# Side-chain changes in a minibinder against a tryptophan repeat protein

The target is a tryptophan repeat gene family protein from a Candidatus Woesearchaeota archaeon.

Target sequence: MKKLTPEQIENIRKDPNKWDWQDLSIIYKLTESFIKEFQDRVDWWAVSANQELSEDFIREFQDKVYWGWTSYYKQLSEDFIREFQDKVDWYRLVNSQKFSESFFLEFKNKLFHEEYFKNCCYYKNYHNIKHFLKYGMKLDDDLKKCLIR

Starting binder sequence: MLKITVMFIDDGLAEAKAGNTVYNVIVNAPTVEGKLALAVRQVRARRGDPVESADVDLSRERASITTRDGKRYAARVRYFPEIGAAIFDIEPA

Backbone model:
């Protein structure tokens, strides 16, 4: 991922309309301060996928971030996920996060579905797979092949 | 010019963005080029411009798209494997 030089940043400030903000948001590593300065120009769908964002930054921009990519790419604390339980994408989280057993049980009604277990196996999230198995999910022959691969 | 950005979720699913719209797309194909062709077909069909053929050549960073009305479009395609993303810049017919 490319870095913006101080000269490039100054040129962006002088004439922000000359720049392709989708390309900037995908190709360049952007700091949180830069994203905040240009919050009405960056592509938040791309930023949420590609840029490093702290939980405090995501909280500040909770109405701008794309929660699908935030759930897929970001490592989120269990407290943060609980705070945003109505915004996060639970399907993507079960693949991307390592839940404690107590957290898994707290949200069992959101998590304990056969489709989520199968996807967890595809991503080889063994930490969460063991929770599913402990509470009654079964590996069929296709899933066993996927994991052994 | 139409920009379509594709970001893969897994082997069979992606999101694609065109204009201000994000599309869920099914990309069940054996190659990345095939997956990207399927993504472009679905986005254009959803935008009312169904595709007859789409060919993606990542080695040349090019794609060609023919719509059912016979119009032909050339595109530049840039693939970023480290983030599982591709950017299509599709020229007017």
């Amino acid at each position: 991922m490319k870095k913006l030089t101080p000269e490039q940043i100054e040129n962006i400030r002088k004439d922000p309309n000359k720049w392709d903000w989708q390309d900037l948001s995908i190709i360049y590593k952007l700091t949180e301060s830069f994203i905040k300065e240009f919050q009405d120009r960056v592509d938040w769908w791309a930023v949420s996928a590609n840029q490093e964002l702290s939980e405090d930054f995501i909280r500040e921009f909770q109405d701008k971030v794309y929660w699908g990519w935030t759930s897929y790419y970001k490592q989120l604390s269990e407290d943060f996920i609980r705070e945003f339980q109505d915004k996060v994408d639970w399907y993507r989280l079960v693949n991307s996060q390592k839940f404690s057993e107590s957290f898994f049980l707290e949200f069992k009604n959101k998590l304990f579905h056969e489709e989520y277990f199968k996807n967890c196996c595809y991503y080889k999230n063994y930490h969460n797979i063991k929770h599913f198995l402990k509470y009654g999910m079964k590996l069929d022959d296709d899933l066993k092949k996927c994991l052994i691969r | 010019m139409l920009k379509i950005t594709v970001m893969f979720i897994d082997d069979g699913l992606a999101e694609a963005k065109a204009g201000n719209t994000v599309y869920n797309v099914i990309v069940n194909a054996p190659t990345v080029e095939g997956k990207l062709a399927l993504a472009v077909r679905q986005v254009r069909a959803r935008r009312g411009d169904p595709v007859e053929s789409a060919d993606v050549d990542l080695s040349r960073e090019r794609a060609s798209i023919t719509t059912r009305d016979g119009k032909r479009y050339a595109a530049r395609v840039r693939y970023f494997p480290e983030i599982g993303a591709a950017i299509f810049d599709i020229e007017p017919a």

All structures and binding effects described here are computed predictions and should not be taken as experimental findings.

## Round 1: R78->Q

R78, on the binder's sixth strand, forms a salt bridge with D23 in a target helix. The prediction for R78->Q against the parent sequence, here the starting design, is weaker binding.

Q78 has no persistent contact. Elsewhere, binder F8 gains a backbone hydrogen bond to target Y73, and binder F80 reaches target I26. These apparently cannot make up for the lost charge pair, and R78 stays.

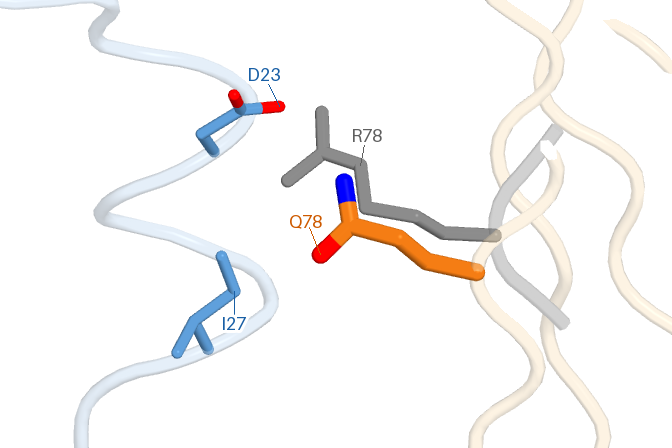
R78->Q near target D23 and I27, with the old side chain gray, the new one orange and target residues blue. In every panel, a dashed line is a polar contact in that particular model; the text follows the consensus of the predictions, so the two can differ.

## Round 2: V22->I/R78->Y

Binder V22, on strand 3, rests against target W45, while R78 pairs with target D23. Versus the parent sequence, V22->I/R78->Y is predicted to be a far weaker binder.

No reliable complex emerges, and the pair is dropped. Tyrosine cannot supply the positive charge, but the bulkier isoleucine may also contribute.

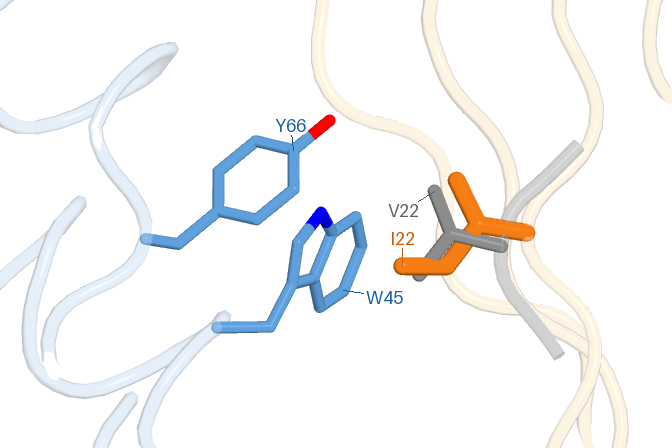
V22->I beside target W45 and Y66.

## Round 3: V22->A/F80->M

Binder V22 touches target W45, and F80, on strand 6, lies against target I27. If V22->A/F80->M is made, the binder is expected to bind much worse.

A22 still meets W45, while M80 contacts target I26 instead of I27. A smaller side chain and a lost ring may leave less nonpolar surface buried, though I cannot apportion the effect. Neither change is kept.

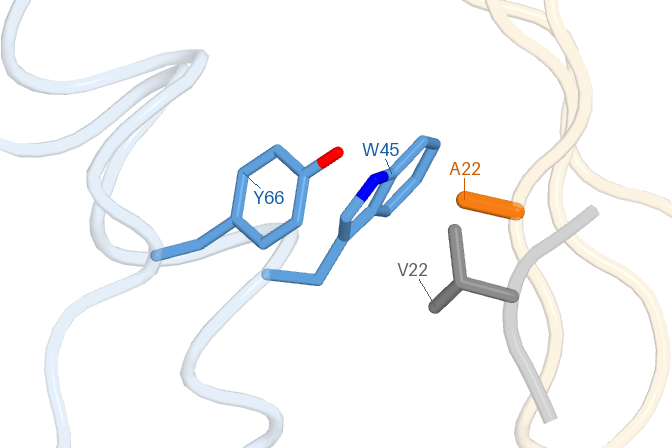
V22->A beside target W45 and Y66.

## Round 4: M7->F/P92->R

Binder M7, on strand 1, sits among target W45, A46, A49 and W69. Binder P92, on strand 7, has no lasting contact. Introducing M7->F/P92->R is predicted to raise binding.

F7 keeps methionine's partners and adds target I26, while the binder's new R92 stays out of the interface. A rigid ring plausibly suits this patch of tryptophans and small alanines, although neither change is tested alone. Both enter the parent sequence.

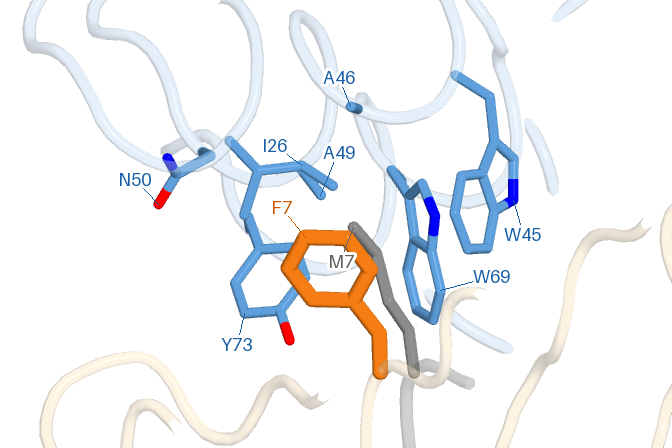
M7->F among target I26, W45, A46, A49 and W69.

## Round 5: R78->H

Binder R78 still forms its salt bridge with target D23. For R78->H against the parent sequence, the computed result is much weaker binding.

H78 finds no stable partner, and other contacts go too: binder K3 with target Q22, binder T5 with target I26, and binder I87 with target I27. Histidine is shorter and mostly neutral, so together with glutamine it suggests that a long, positive side chain helps seat this edge of the binder. Arginine remains.

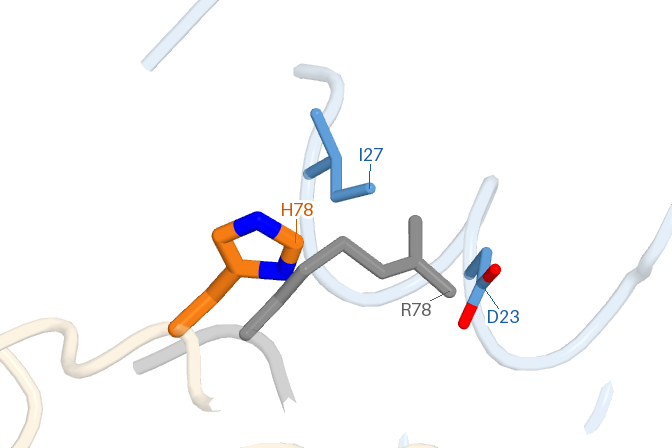
R78->H near target D23 and I27.

## Round 6: D10->N/R78->E

Binder D10, on strand 1, touches and hydrogen-bonds to target Y123, and R78 pairs with target D23. Compared with the parent sequence, D10->N/R78->E is probably a far weaker binder.

The model cannot place this variant with confidence, and it is set aside. Glutamate would face D23 with a like charge, a likely penalty, but the effect of N10 cannot be separated out.

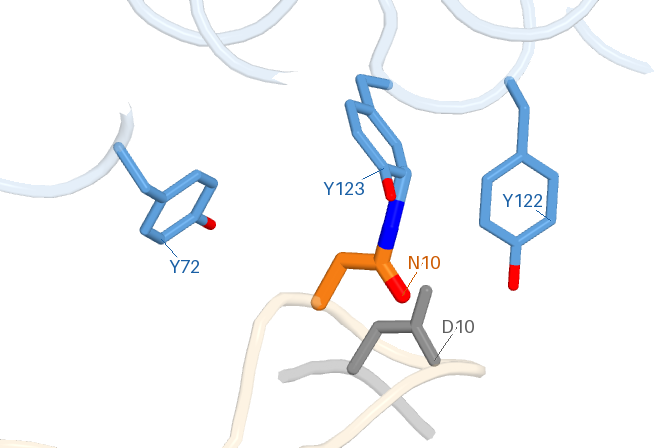
D10->N near target Y72, Y122 and Y123.

## Round 7: E15->N/A16->Q

Binder E15, on strand 2, hydrogen-bonds to target W45 and Y66, lies against Y66 and W69, and forms a salt bridge with target R92. Its neighbor A16 only grazes W45. With E15->N/A16->Q, the binder is predicted to bind much worse.

There is no trustworthy bound structure to inspect. Asparagine lacks glutamate's charge and reach, which could undo that network, though Q16 may matter too. The parent sequence stands.

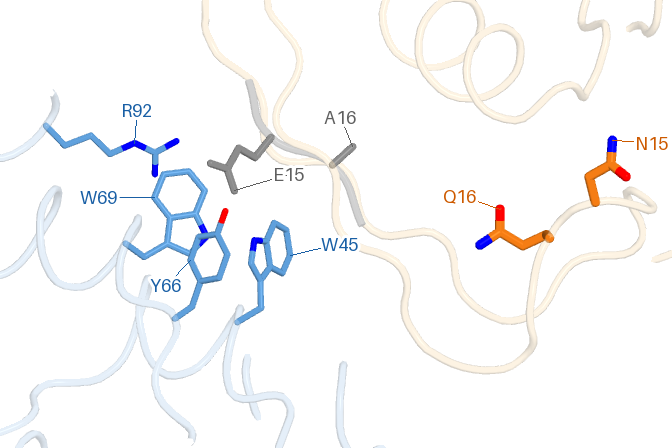
E15->N/A16->Q laid onto the earlier design's pose, with target W45, Y66, W69 and R92.

## Round 8: D10->F/E15->W

Binder D10 hydrogen-bonds to target Y123, and E15 links target W45, Y66, W69 and R92. Introducing D10->F/E15->W is expected to lower binding sharply.

The docking is uncertain, and both changes are discarded. Rings might seem natural partners for an aromatic surface, but neither can accept hydrogen bonds as a carboxylate does, and W15 cannot balance the charge of target R92.

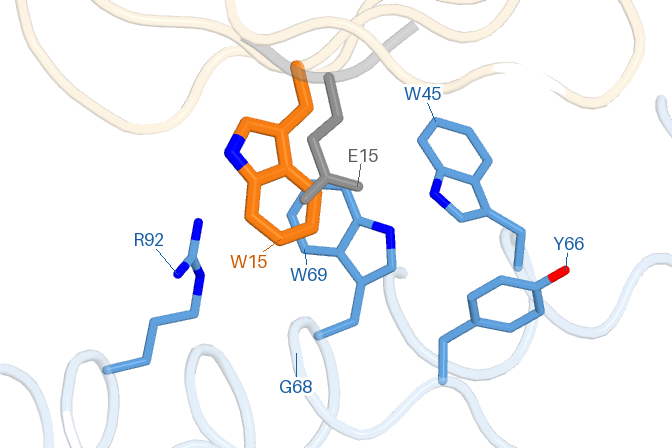
E15->W among target W45, Y66, W69 and R92.

## Round 9: N24->T

Binder N24, on strand 3, just brushes target R92. Set against the parent sequence, N24->T comes out about equivalent in predicted binding.

T24 makes no sustained contact, so the original touch probably contributes little. The change is not carried forward.

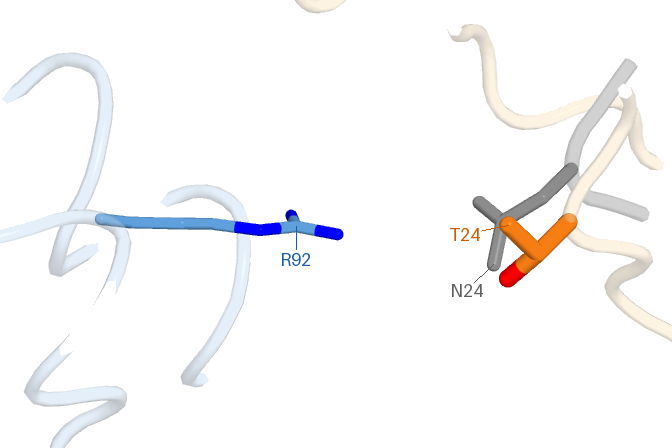
N24->T near target R92.

## Round 10: F8->L/R78->E

Binder F8, on strand 1, makes marginal contact with target Y73, and R78 pairs with target D23. Versus the parent sequence, F8->L/R78->E is modelled as a far weaker binder.

No convincing complex forms, so neither change stays. Both variants carrying E78 behave this way, consistent with repulsion from D23, although L8 could add a cost of its own.

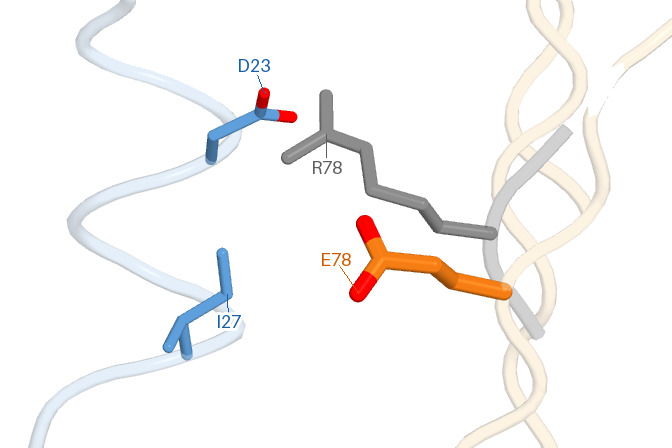
R78->E near target D23 and I27.

## Round 11: T5->W/E15->V

Binder T5, on strand 1, hydrogen-bonds to target Q22 and touches I26 and W45. Binder E15 holds its network around target Y66 and R92. If T5->W/E15->V is made, predicted binding is much worse.

The binder's placement is unresolved, and the pair is dropped. Valine offers none of glutamate's polar interactions, and tryptophan may be too large for position 5; either could be responsible.

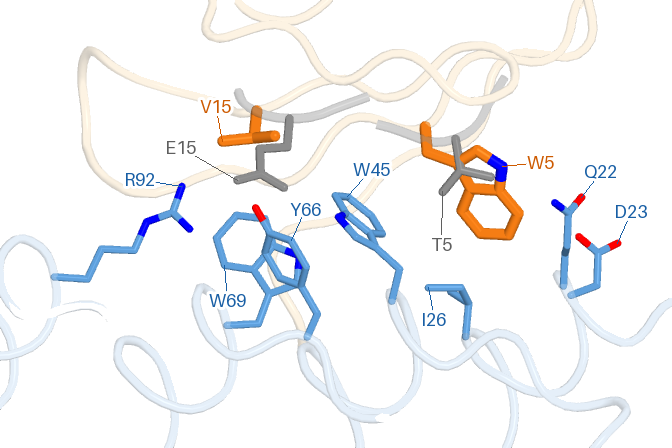
T5->W/E15->V with target Q22, I26, W45, Y66, W69 and R92.

## Round 12: I9->L

Binder I9, on strand 1, nestles against target W69 and Y72 and makes a backbone hydrogen bond to Y72. Introducing I9->L raises predicted binding.

L9 touches the same rings, and the hydrogen bond is no longer seen, so the contacts do not explain the gain. Branching farther from the backbone may simply fit better. L9 joins the parent sequence.

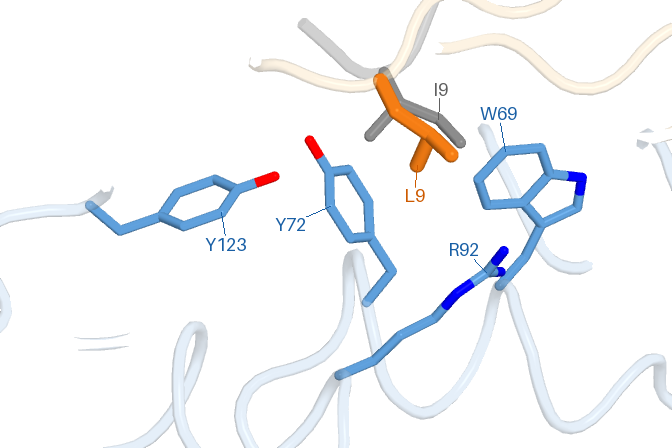
I9->L among target W69, Y72, R92 and Y123.

## Round 13: D10->P

In the current parent sequence, binder D10 leans on target Y123 without a hydrogen bond. The computed comparison for D10->P shows roughly equivalent binding.

P10 contacts both Y123 and Y72 of the target. The carboxylate therefore seems dispensable here, hinting that the earlier losses with N10 and F10 may owe more to their accompanying changes. D10 is retained.

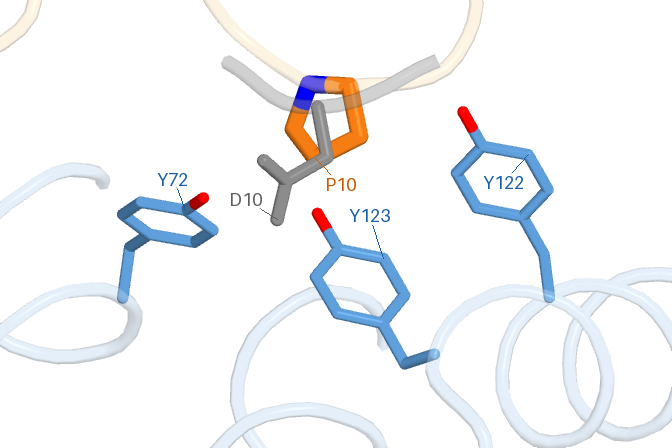
D10->P near target Y72, Y122 and Y123.

## Round 14: K17->P/I87->T

Binder K17, on strand 2, forms a salt bridge with target D43 and lies along W45. Binder I87, on strand 7, covers target I26 and I27. Relative to the parent sequence, K17->P/I87->T is expected to be a far weaker binder.

The model settles on no dependable arrangement. Proline removes the charge and may distort the strand, while threonine puts a hydroxyl against a greasy patch. Their effects cannot be disentangled, and neither is kept.

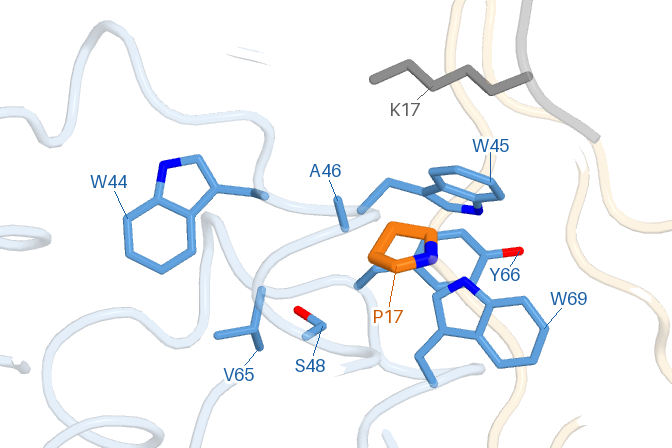
K17->P laid onto the earlier design's pose, near target W45, A46, Y66 and W69.

## Round 15: T5->V/F7->W

Binder T5 now touches target I26 and W45, and F7 contacts target W45, A49 and W69. If T5->V/F7->W is made, the binder is predicted to bind better.

V5 keeps threonine's partners and adds target Q22. W7 extends to target I26, A46 and N50 and hydrogen-bonds to Y73, while binder I83 loses its contact with N50. The indole probably fills the patch more completely, and valine offers threonine's shape with a nonpolar surface. Neither can be credited alone, and both enter the parent sequence.

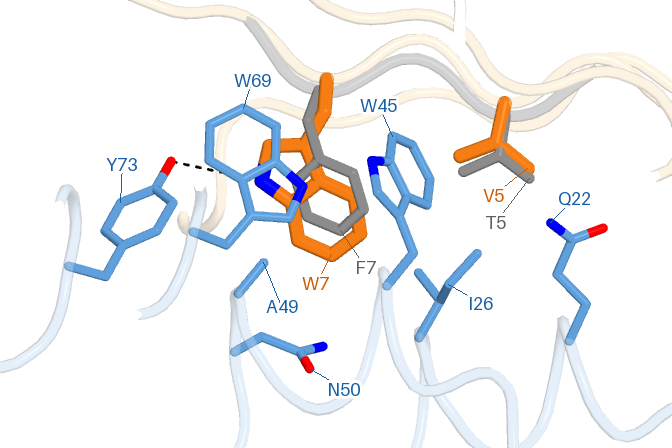
T5->V/F7->W among target Q22, I26, W45, A49, N50, W69 and Y73.

## Round 16: E15->G

Binder E15 still hydrogen-bonds to target W45 and Y66, touches W69 and pairs with target R92. Introducing E15->G greatly lowers predicted binding.

No credible complex remains. This change stands alone, so position 15 itself matters, probably through its polar network, though glycine may also loosen the strand. The earlier N15, W15 and V15 variants fit that reading, and E15 stays.

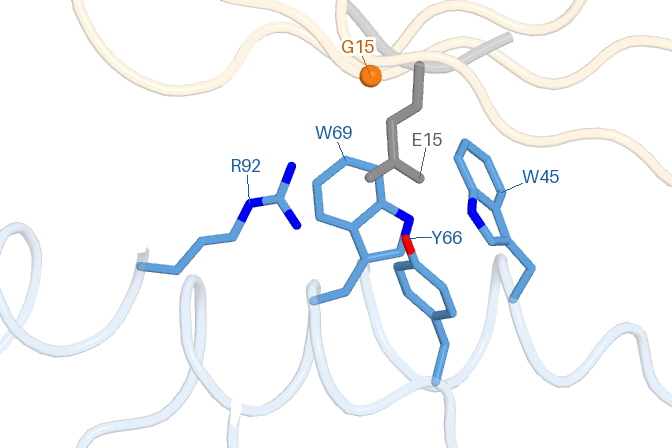
E15->G among target W45, Y66, W69 and R92.

## The resulting design

The best design comes from round 15. It differs from the start by T5->V/M7->W/I9->L/P92->R and is predicted to bind far better, with a confidently modelled interface.

Final binder sequence: MLKIVVWFLDDGLAEAKAGNTVYNVIVNAPTVEGKLALAVRQVRARRGDPVESADVDLSRERASITTRDGKRYAARVRYFPEIGAAIFDIERA

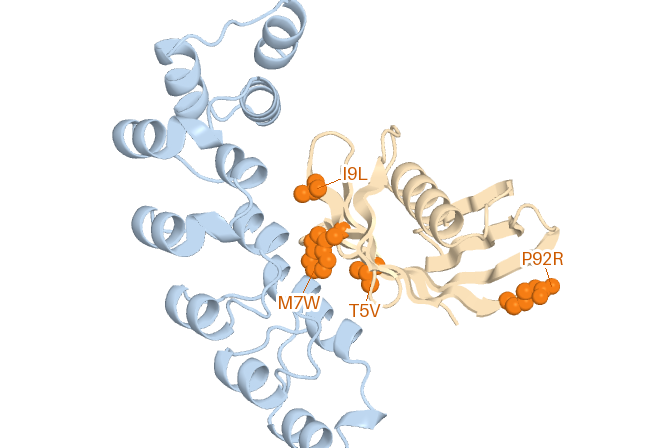
The whole final complex, with the target pale blue, the binder pale orange and side chains that differ from the start as orange spheres.

## What this target wants from a binder

The predictions favor a nonpolar first strand laid across the target's helices. Binder position 7 suits a large aromatic, best tryptophan among those tried, against target W45, A46, A49 and W69. Valine at position 5 accompanies it against target I26 and W45, and position 9 prefers leucine to isoleucine beside target W69 and Y72.

Around this core, the predictions favor matched charges. The clearest cases are binder E15, facing target R92 and hydrogen-bonding to W45 and Y66, and binder R78, facing target D23. Binder K3 pairs with target D20 and D23, and binder K17 with target D43, although K3 is never varied and K17 never alone.

Binder V22 on target W45, and binder F80 and I87 on the target's I26 and I27 patch, look worth keeping, with evidence only from paired changes. Binder position 10 tolerates proline and position 24 threonine, without predicted gain. Above all, the predictions argue against removing the carboxylate at position 15 or neutralizing or reversing the charge at 78, and they caution against proline at 17 combined with a polar residue at 87.